# Mutating a nanobody against an IS200-like transposase domain

The surface this nanobody covers is built from short stretches of helix and the loops beside them, where acidic side chains lie among hydrophobic ones. It belongs to a transposase IS200-like domain-containing protein from Eubacteriales. All structures and binding effects described here are computed, not measured.

Target sequence: MPRKNRRESGTEVYHVIARGNNKEKIFEKNSDKIAFLNILKKRQADYLTEIYAYCVMSNHIHIMMKAKYDILPRFMQRINSTYAEYYNAKYDRTGHVFQGRYYSDCVESEEYYWCCLRYIHNNPVKINLAAHPFDYEFSSAAEYYAETAELIDEGSYNMLRTRFPNPEDFWGFHRLFEEKSFLDTVEDERLHNYERVRILVQKYMFEKQIEDIQIVLTVRKIRREFFVTCMQDTGLSERKIENILKTECKGVRPLHSIFVERT

Starting nanobody: QVQLVESGGGLVQPGGSLRLSCAASGFIFRKAPFYWVRQAPGKGPEWLSHMLPGGGTTKYTDSVKGRFTISRDNAKNTLYLQMNSLKPDDTAVYYCVARITLRSLEEYWGQGTQVTVSS

The two are predicted to dock like this:
């Protein structure tokens, strides 16, 4: 099926996704996610865009935002190129960081707006990075919860207070079952599977004091134990997990915690 | 001037309890993510616990989960670490670490407080 042309939103509000090339991790450390969010904040002012929700995963980003139709592509190009310069300089790389074309869908009703916000905030929960969206610091969920006013426009906080005057209702809203289909849900599941397997193997390596992922792939008892656990936790087949480990997890190191490496 | 001052360390017997405090000043306390980090002799830093702004969100490393509790008192600008069922392996210098906001890269560290668990 050919990819759909981008539609102009009647509300000027869009759900936007940008992904790394070749399914690669494009945010290696927490500081890279913060660098991206600071770029986003700076360019928001330059292009007069309004950010309503965001989530930065290790290999893709979600943004819900208001922008003029012809400004949106220029804004996205600018933030992606600025981040690519940062990333390439930091890691001594050349070439593209993001897949060439971002994806967008229109947000044209209040009901869809809140459901889309919930969907974006729940990306880390889907892969057990967080028990609740408010536990993930690289999304707007934490910003809304603490009212830190860092990236999210003050008007959005006012909308939140009107819609959810009791903060417990906002917390509970994030637990509701999502029936709606969102932009690139199948592709999002694929990216989440890669991230979930990576997290599981890094945690397993840390717990077992294994420094080399080849031990998990080749030592019979260790391989069996990890694959059984990973299959049960993800629902993925053994063959899919093996492919992910061989392609997306080369050279991964043990991680002591999911709130990741500092400095 | 950002300042973090830890206190409450000392010598304690195995199985005992200790409560560490971190008095913070020079920034808006309630907006800051906080961490407890420890460093045993000859080892690298171990990030034990973290608390996001808003007070209700906490995470713990497996070695302390169920035994240690991070908490904060926004009225007193003070972060706490309640340490129960202490073991000799918990012996370390304990540090309070803050970032001023969720989007700040800068990490501010206290001077540390010594905890020694021995019979």

Residues are numbered sequentially along each chain, without an antibody scheme. Each step mutates the running best, which is initially the starting nanobody.

## Step 1: Leu102Gln

Our model estimates that Leu102Gln diminishes binding. Leu102, in the binder's CDR3, packs against the target's Ala142, whereas the glutamine variant cannot be placed reliably. A polar amide is probably a poor partner for alanine's methyl group. Leucine stays.

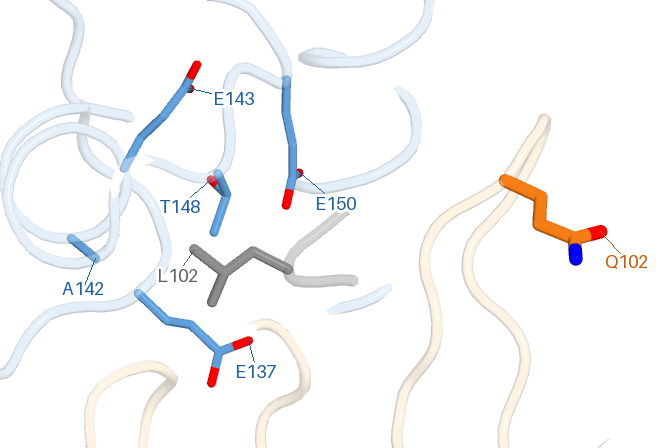
Leu102Gln laid onto the earlier pose near target Ala142 and Glu143, with the old side chain gray, the new one orange and target residues blue. Here and below, any dashes link polar atoms that lie close in one sampled model; the text follows the consensus of the predictions, so the two can differ.

## Step 2: Arg99Lys

The Arg99Lys variant is predicted to bind less tightly than the running best. Arg99 of CDR3 forms a salt bridge with the target's Glu137. Lysine keeps the charge but yields no dependable complex, suggesting that arginine's reach or its broad guanidinium group matters. Arginine is retained.

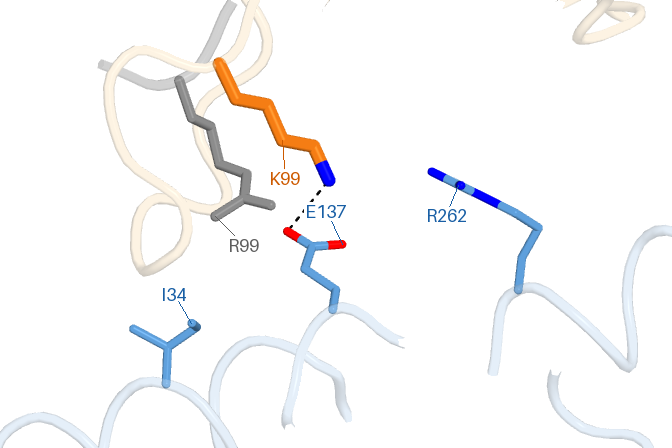
Arg99Lys with target Ile34, Glu137 and Arg262.

## Step 3: Pro53Arg

For the Pro53Arg variant, predicted affinity falls relative to the running best. Pro53 in CDR2 rests on the target's Ala146, and with arginine the binding mode is uncertain. The compact ring may fit this spot or shape the loop in a way that a long, flexible chain cannot. Proline stays.

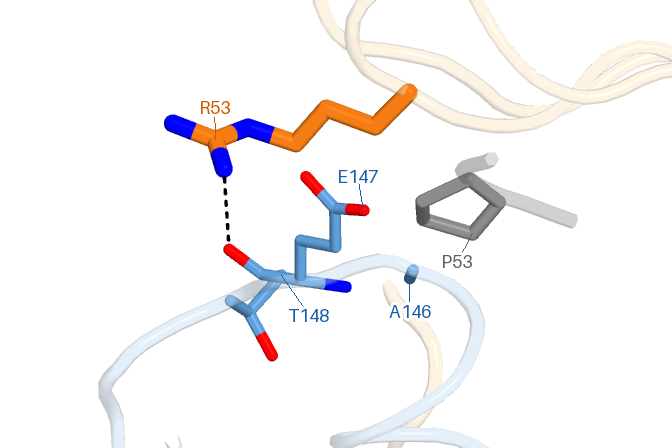
Pro53Arg with target Ala146, Glu147 and Thr148.

## Step 4: Tyr35Lys

Under Tyr35Lys, computed affinity goes down. The binder's Tyr35, in CDR1, only grazes the target's Glu137. Lysine might pair with that acid, yet no convincing complex emerges, perhaps because the target's positive Arg262 is also nearby. The mutation is dropped.

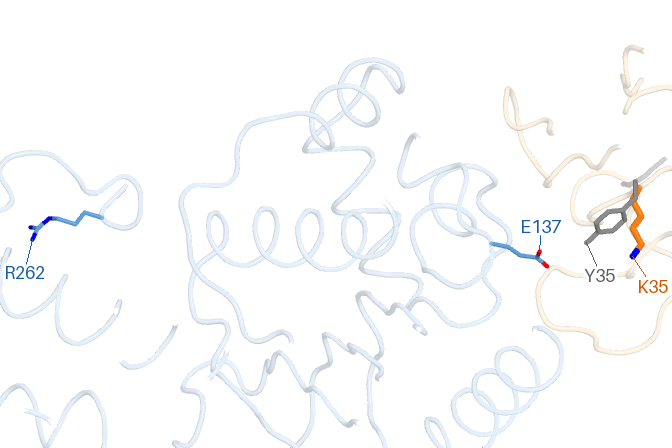
Tyr35Lys with target Glu137 and Arg262.

## Step 5: Leu102Phe

Introduced into this binder, Leu102Phe is a predicted setback for binding. Phenylalanine is hydrophobic, like the leucine lying on the target's Ala142, but leaves the pose unresolved. Taken with the glutamine result, this suggests that both shape and nonpolar character count. Leucine again stays.

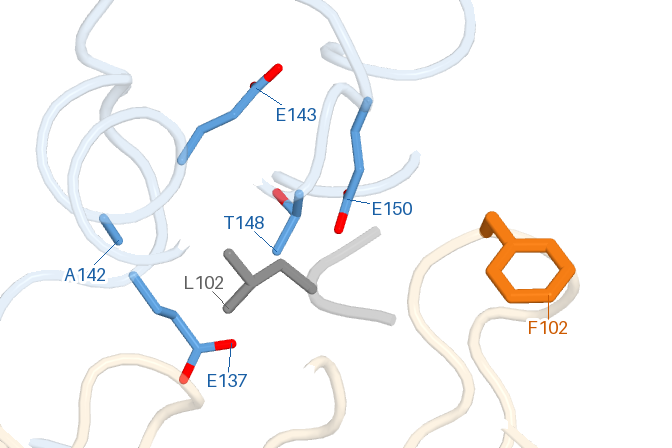
Leu102Phe laid onto the earlier pose near target Ala142, Glu143 and Glu150.

## Step 6: Arg103Tyr

Our model estimates that Arg103Tyr weakens binding. Arg103 of CDR3 packs against the target's Leu37, Tyr54 and Glu150. It also hydrogen-bonds to Tyr54 and the Glu137 backbone, and forms a salt bridge with Glu150. The tyrosine variant has no trustworthy placement, possibly because a rigid ring fits poorly where a flexible chain lay. It is set aside.

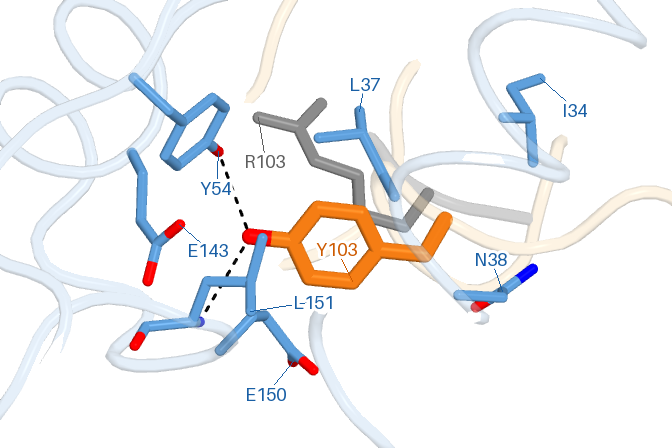
Arg103Tyr with target Leu37, Asn38, Tyr54 and Glu150.

## Step 7: Arg99His

The Arg99His variant is expected to bind less tightly than the running best, and its position on the target is unclear. Histidine is shorter than arginine and mostly uncharged at neutral pH. As with lysine, the likely difficulty is reproducing the salt bridge to the target's Glu137, so Arg99 remains.

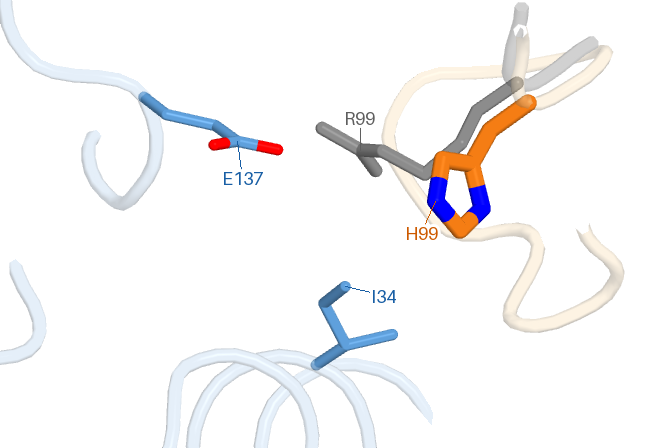
Arg99His with target Ile34 and Glu137.

## Step 8: Ser104Asn

For Ser104Asn, modelled affinity falls below that of the running best. This CDR3 serine merely brushes the target's Ile34, and the asparagine variant settles into no reliable pose. So faint a contact does not explain the loss. Serine is kept.

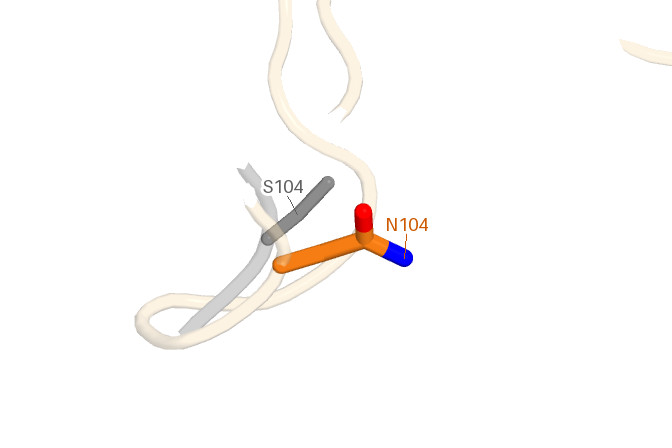
Ser104Asn, with no target residue close enough to draw.

## Step 9: Leu105Phe

Under Leu105Phe, predicted affinity goes down. Leu105 of CDR3 lies against Ser31 and Ile34 on a target helix, while the phenylalanine variant cannot be positioned with confidence. A branched aliphatic chain may nest against isoleucine better than a larger, flat ring. Leucine is retained.

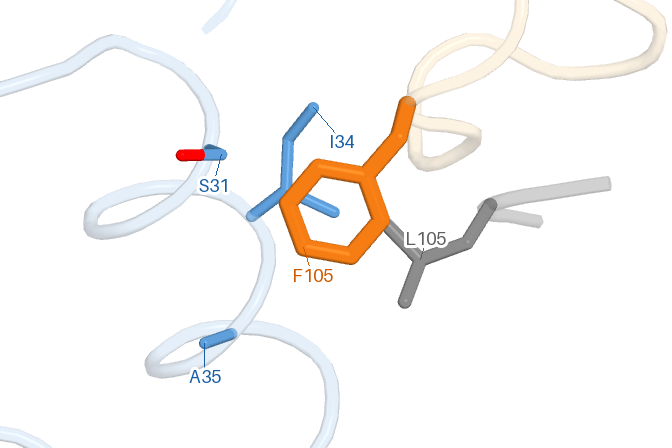
Leu105Phe with target Ser31, Ile34 and Ala35.

## Step 10: Tyr35Glu

Introduced into this binder, Tyr35Glu is predicted to be roughly neutral for binding. In place of tyrosine's faint contact with the target's Glu137, glutamate makes a salt bridge with the target's Arg262. Meanwhile, the binder's Thr57 loses its hydrogen bond to target Asp135, which may offset the gain. Arg262 could explain why this position tolerates an acid better than lysine. With no clear advantage, tyrosine stays.

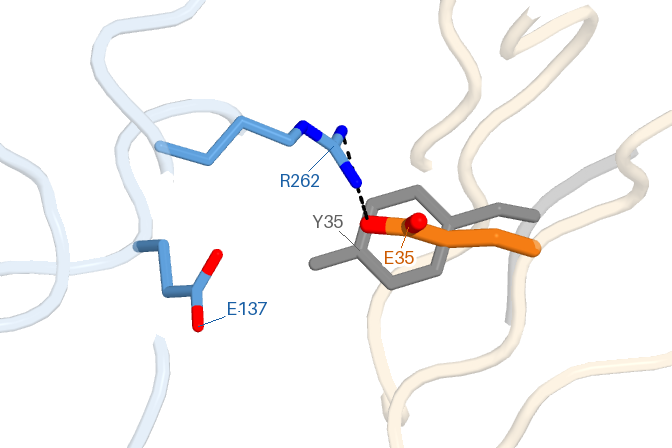
Tyr35Glu with target Glu137 and Arg262.

## Step 11: Leu52His

Our model estimates that Leu52His reduces binding. Leu52 in CDR2 packs against the target's Asp135 and Glu137, and histidine leaves the docking in doubt. Even acidic residues offer carbon atoms to pack on, and leucine may cover these better than a polar ring. The running best is unchanged.

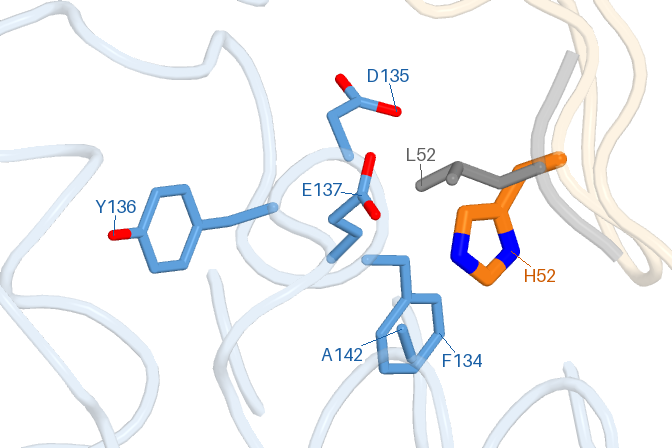
Leu52His laid onto the earlier pose near target Phe134, Asp135 and Glu137.

## Step 12: His50Arg

The His50Arg variant is predicted to bind more tightly than the running best. His50 of CDR2 packs on the target's Phe259, whereas arginine reaches the target's Glu137 and forms a salt bridge. The binder's Thr57 also gains packing against target Phe134 while losing its hydrogen bond to Asp135. A long, positive side chain plausibly suits this acidic patch, though the rearrangement may contribute too. This variant becomes the running best.

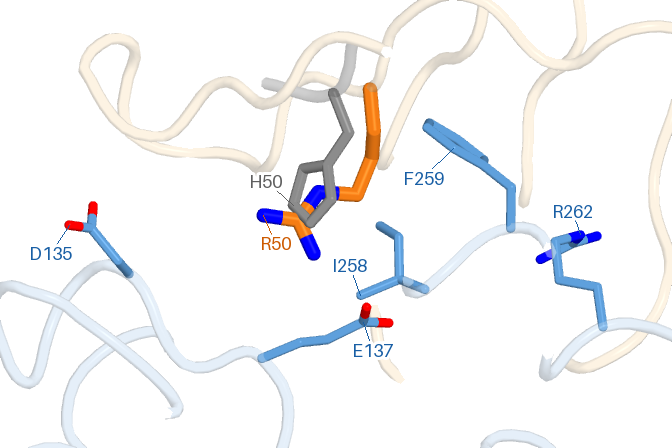
His50Arg with target Asp135, Glu137, Phe259 and Arg262.

## Step 13: Pro33Val

For the Pro33Val variant, computed affinity rises relative to the running best. Neither residue at this CDR1 position touches the target consistently, so contacts do not explain the gain. Valine restores a backbone NH and relaxes proline's constraint, which might help position neighboring residues. It is carried forward with Arg50.

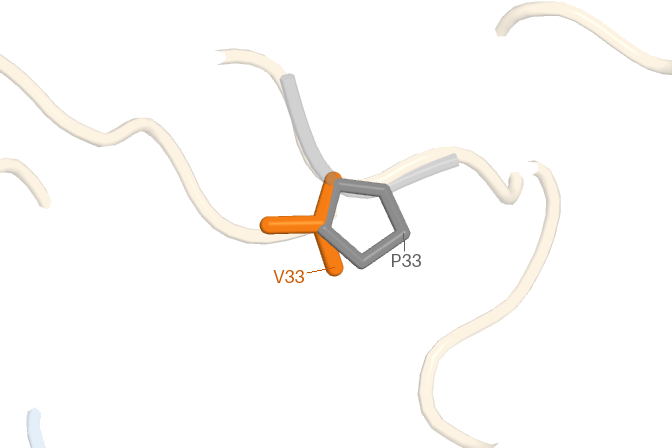
Pro33Val, with no target residue close enough to draw.

## Step 14: Thr101Asn

Under Thr101Asn, predicted affinity goes down. In the running best, Thr101 of CDR3 makes only marginal contact with the target's Glu150. Asparagine packs against that residue, and the binder's Leu102 gains contact with target Glu137. These additions do not account for the decline, and they show that more contact need not mean a better design. Threonine stays.

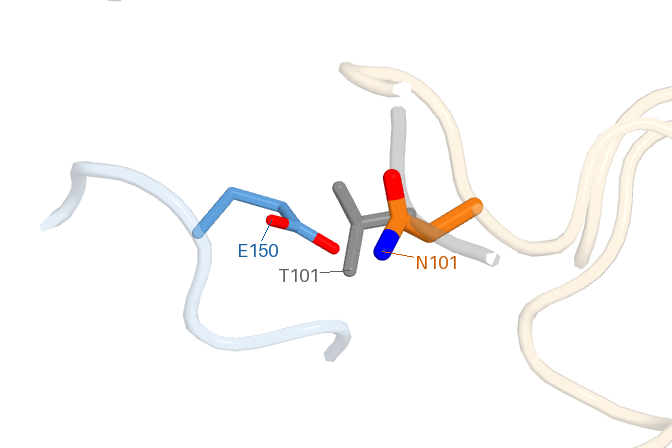
Thr101Asn with target Glu150.

## Step 15: Arg103Leu

Introduced into the running best, Arg103Leu is a predicted improvement for binding. By now, the binder's Arg103 packs on the target's Leu37, Glu150 and Leu151, with a salt bridge and a hydrogen bond to Glu150, the latter through that residue's backbone. It also lies close to the target's Lys41, a like charge.

Leucine gives up those polar links and packs on Leu37, Asn38, Lys41 and Glu150, keeping a hydrogen bond from the binder's backbone to Asn38. Removing repulsion while covering the helix probably outweighs the lost salt bridge. Tyrosine also removes the charge but fares worse in the starting design, so a compact aliphatic shape may matter as well. Leu103 is kept.

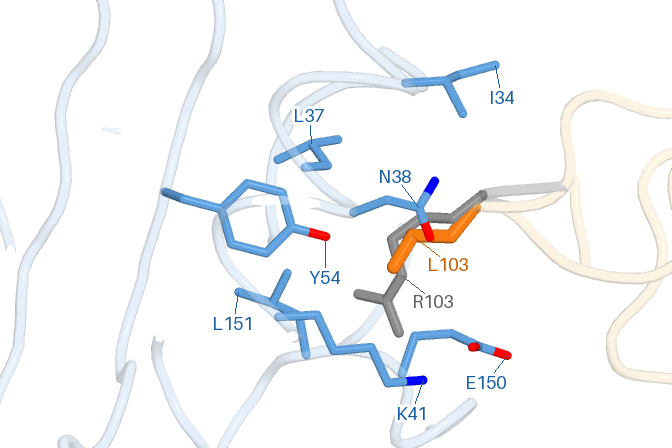
Arg103Leu with target Leu37, Asn38, Lys41, Glu150 and Leu151.

## The resulting design

The best design overall combines Pro33Val, His50Arg and Arg103Leu. Its interface is modelled with confidence, and it is predicted to bind far better than the starting nanobody.

Final sequence: QVQLVESGGGLVQPGGSLRLSCAASGFIFRKAVFYWVRQAPGKGPEWLSRMLPGGGTTKYTDSVKGRFTISRDNAKNTLYLQMNSLKPDDTAVYYCVARITLLSLEEYWGQGTQVTVSS

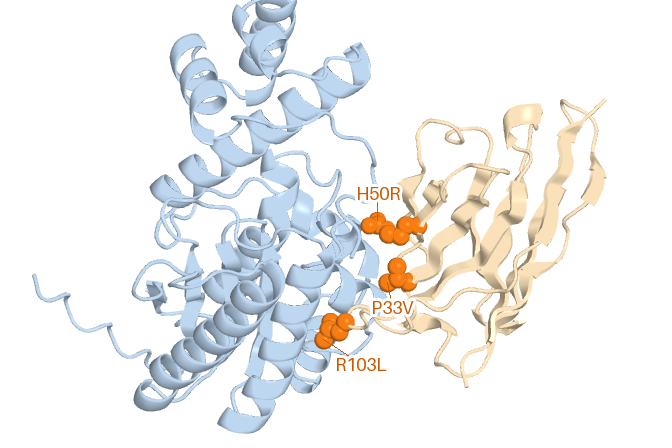
The final complex, with the target pale blue, the binder pale orange and side chains that differ from the start as orange spheres.

## What this target wants from a binder

The predictions favor a CDR3 that combines a well-placed charge with aliphatic packing. The binder's Arg99 pairs with target Glu137, and neither lysine nor histidine substitutes for it. Leucines suit binder positions 102, 103 and 105, covering the target's Ala142 and Glu143, the Leu37 to Lys41 stretch, and Ser31 and Ile34, respectively.

In CDR2, the predictions favor Leu52 against target Asp135 and Glu137, a compact Pro53, now against target Thr148, and arginine at position 50. In the final model, Arg50 packs on target Phe259 and no longer shows its salt bridge, so its benefit may not rest on charge alone. The binder's Trp47 and Lys59 also meet Phe259, while its Tyr35 and Glu107 give polar partners to target Arg262. In CDR1, Arg30 and Lys31 hydrogen-bond to the target backbone from Ala146 to Thr148, and valine is preferred to proline at position 33.

The models argue against aromatic rings at binder positions 102, 103 and 105, polar replacements for Leu52 or Leu102, and asparagine at 101 or 104. Positive charge also needs careful placement: although this surface is rich in acids, the predictions disfavor lysine at 35 and arginine at 53, and prefer an uncharged aliphatic side chain beside the target's Lys41.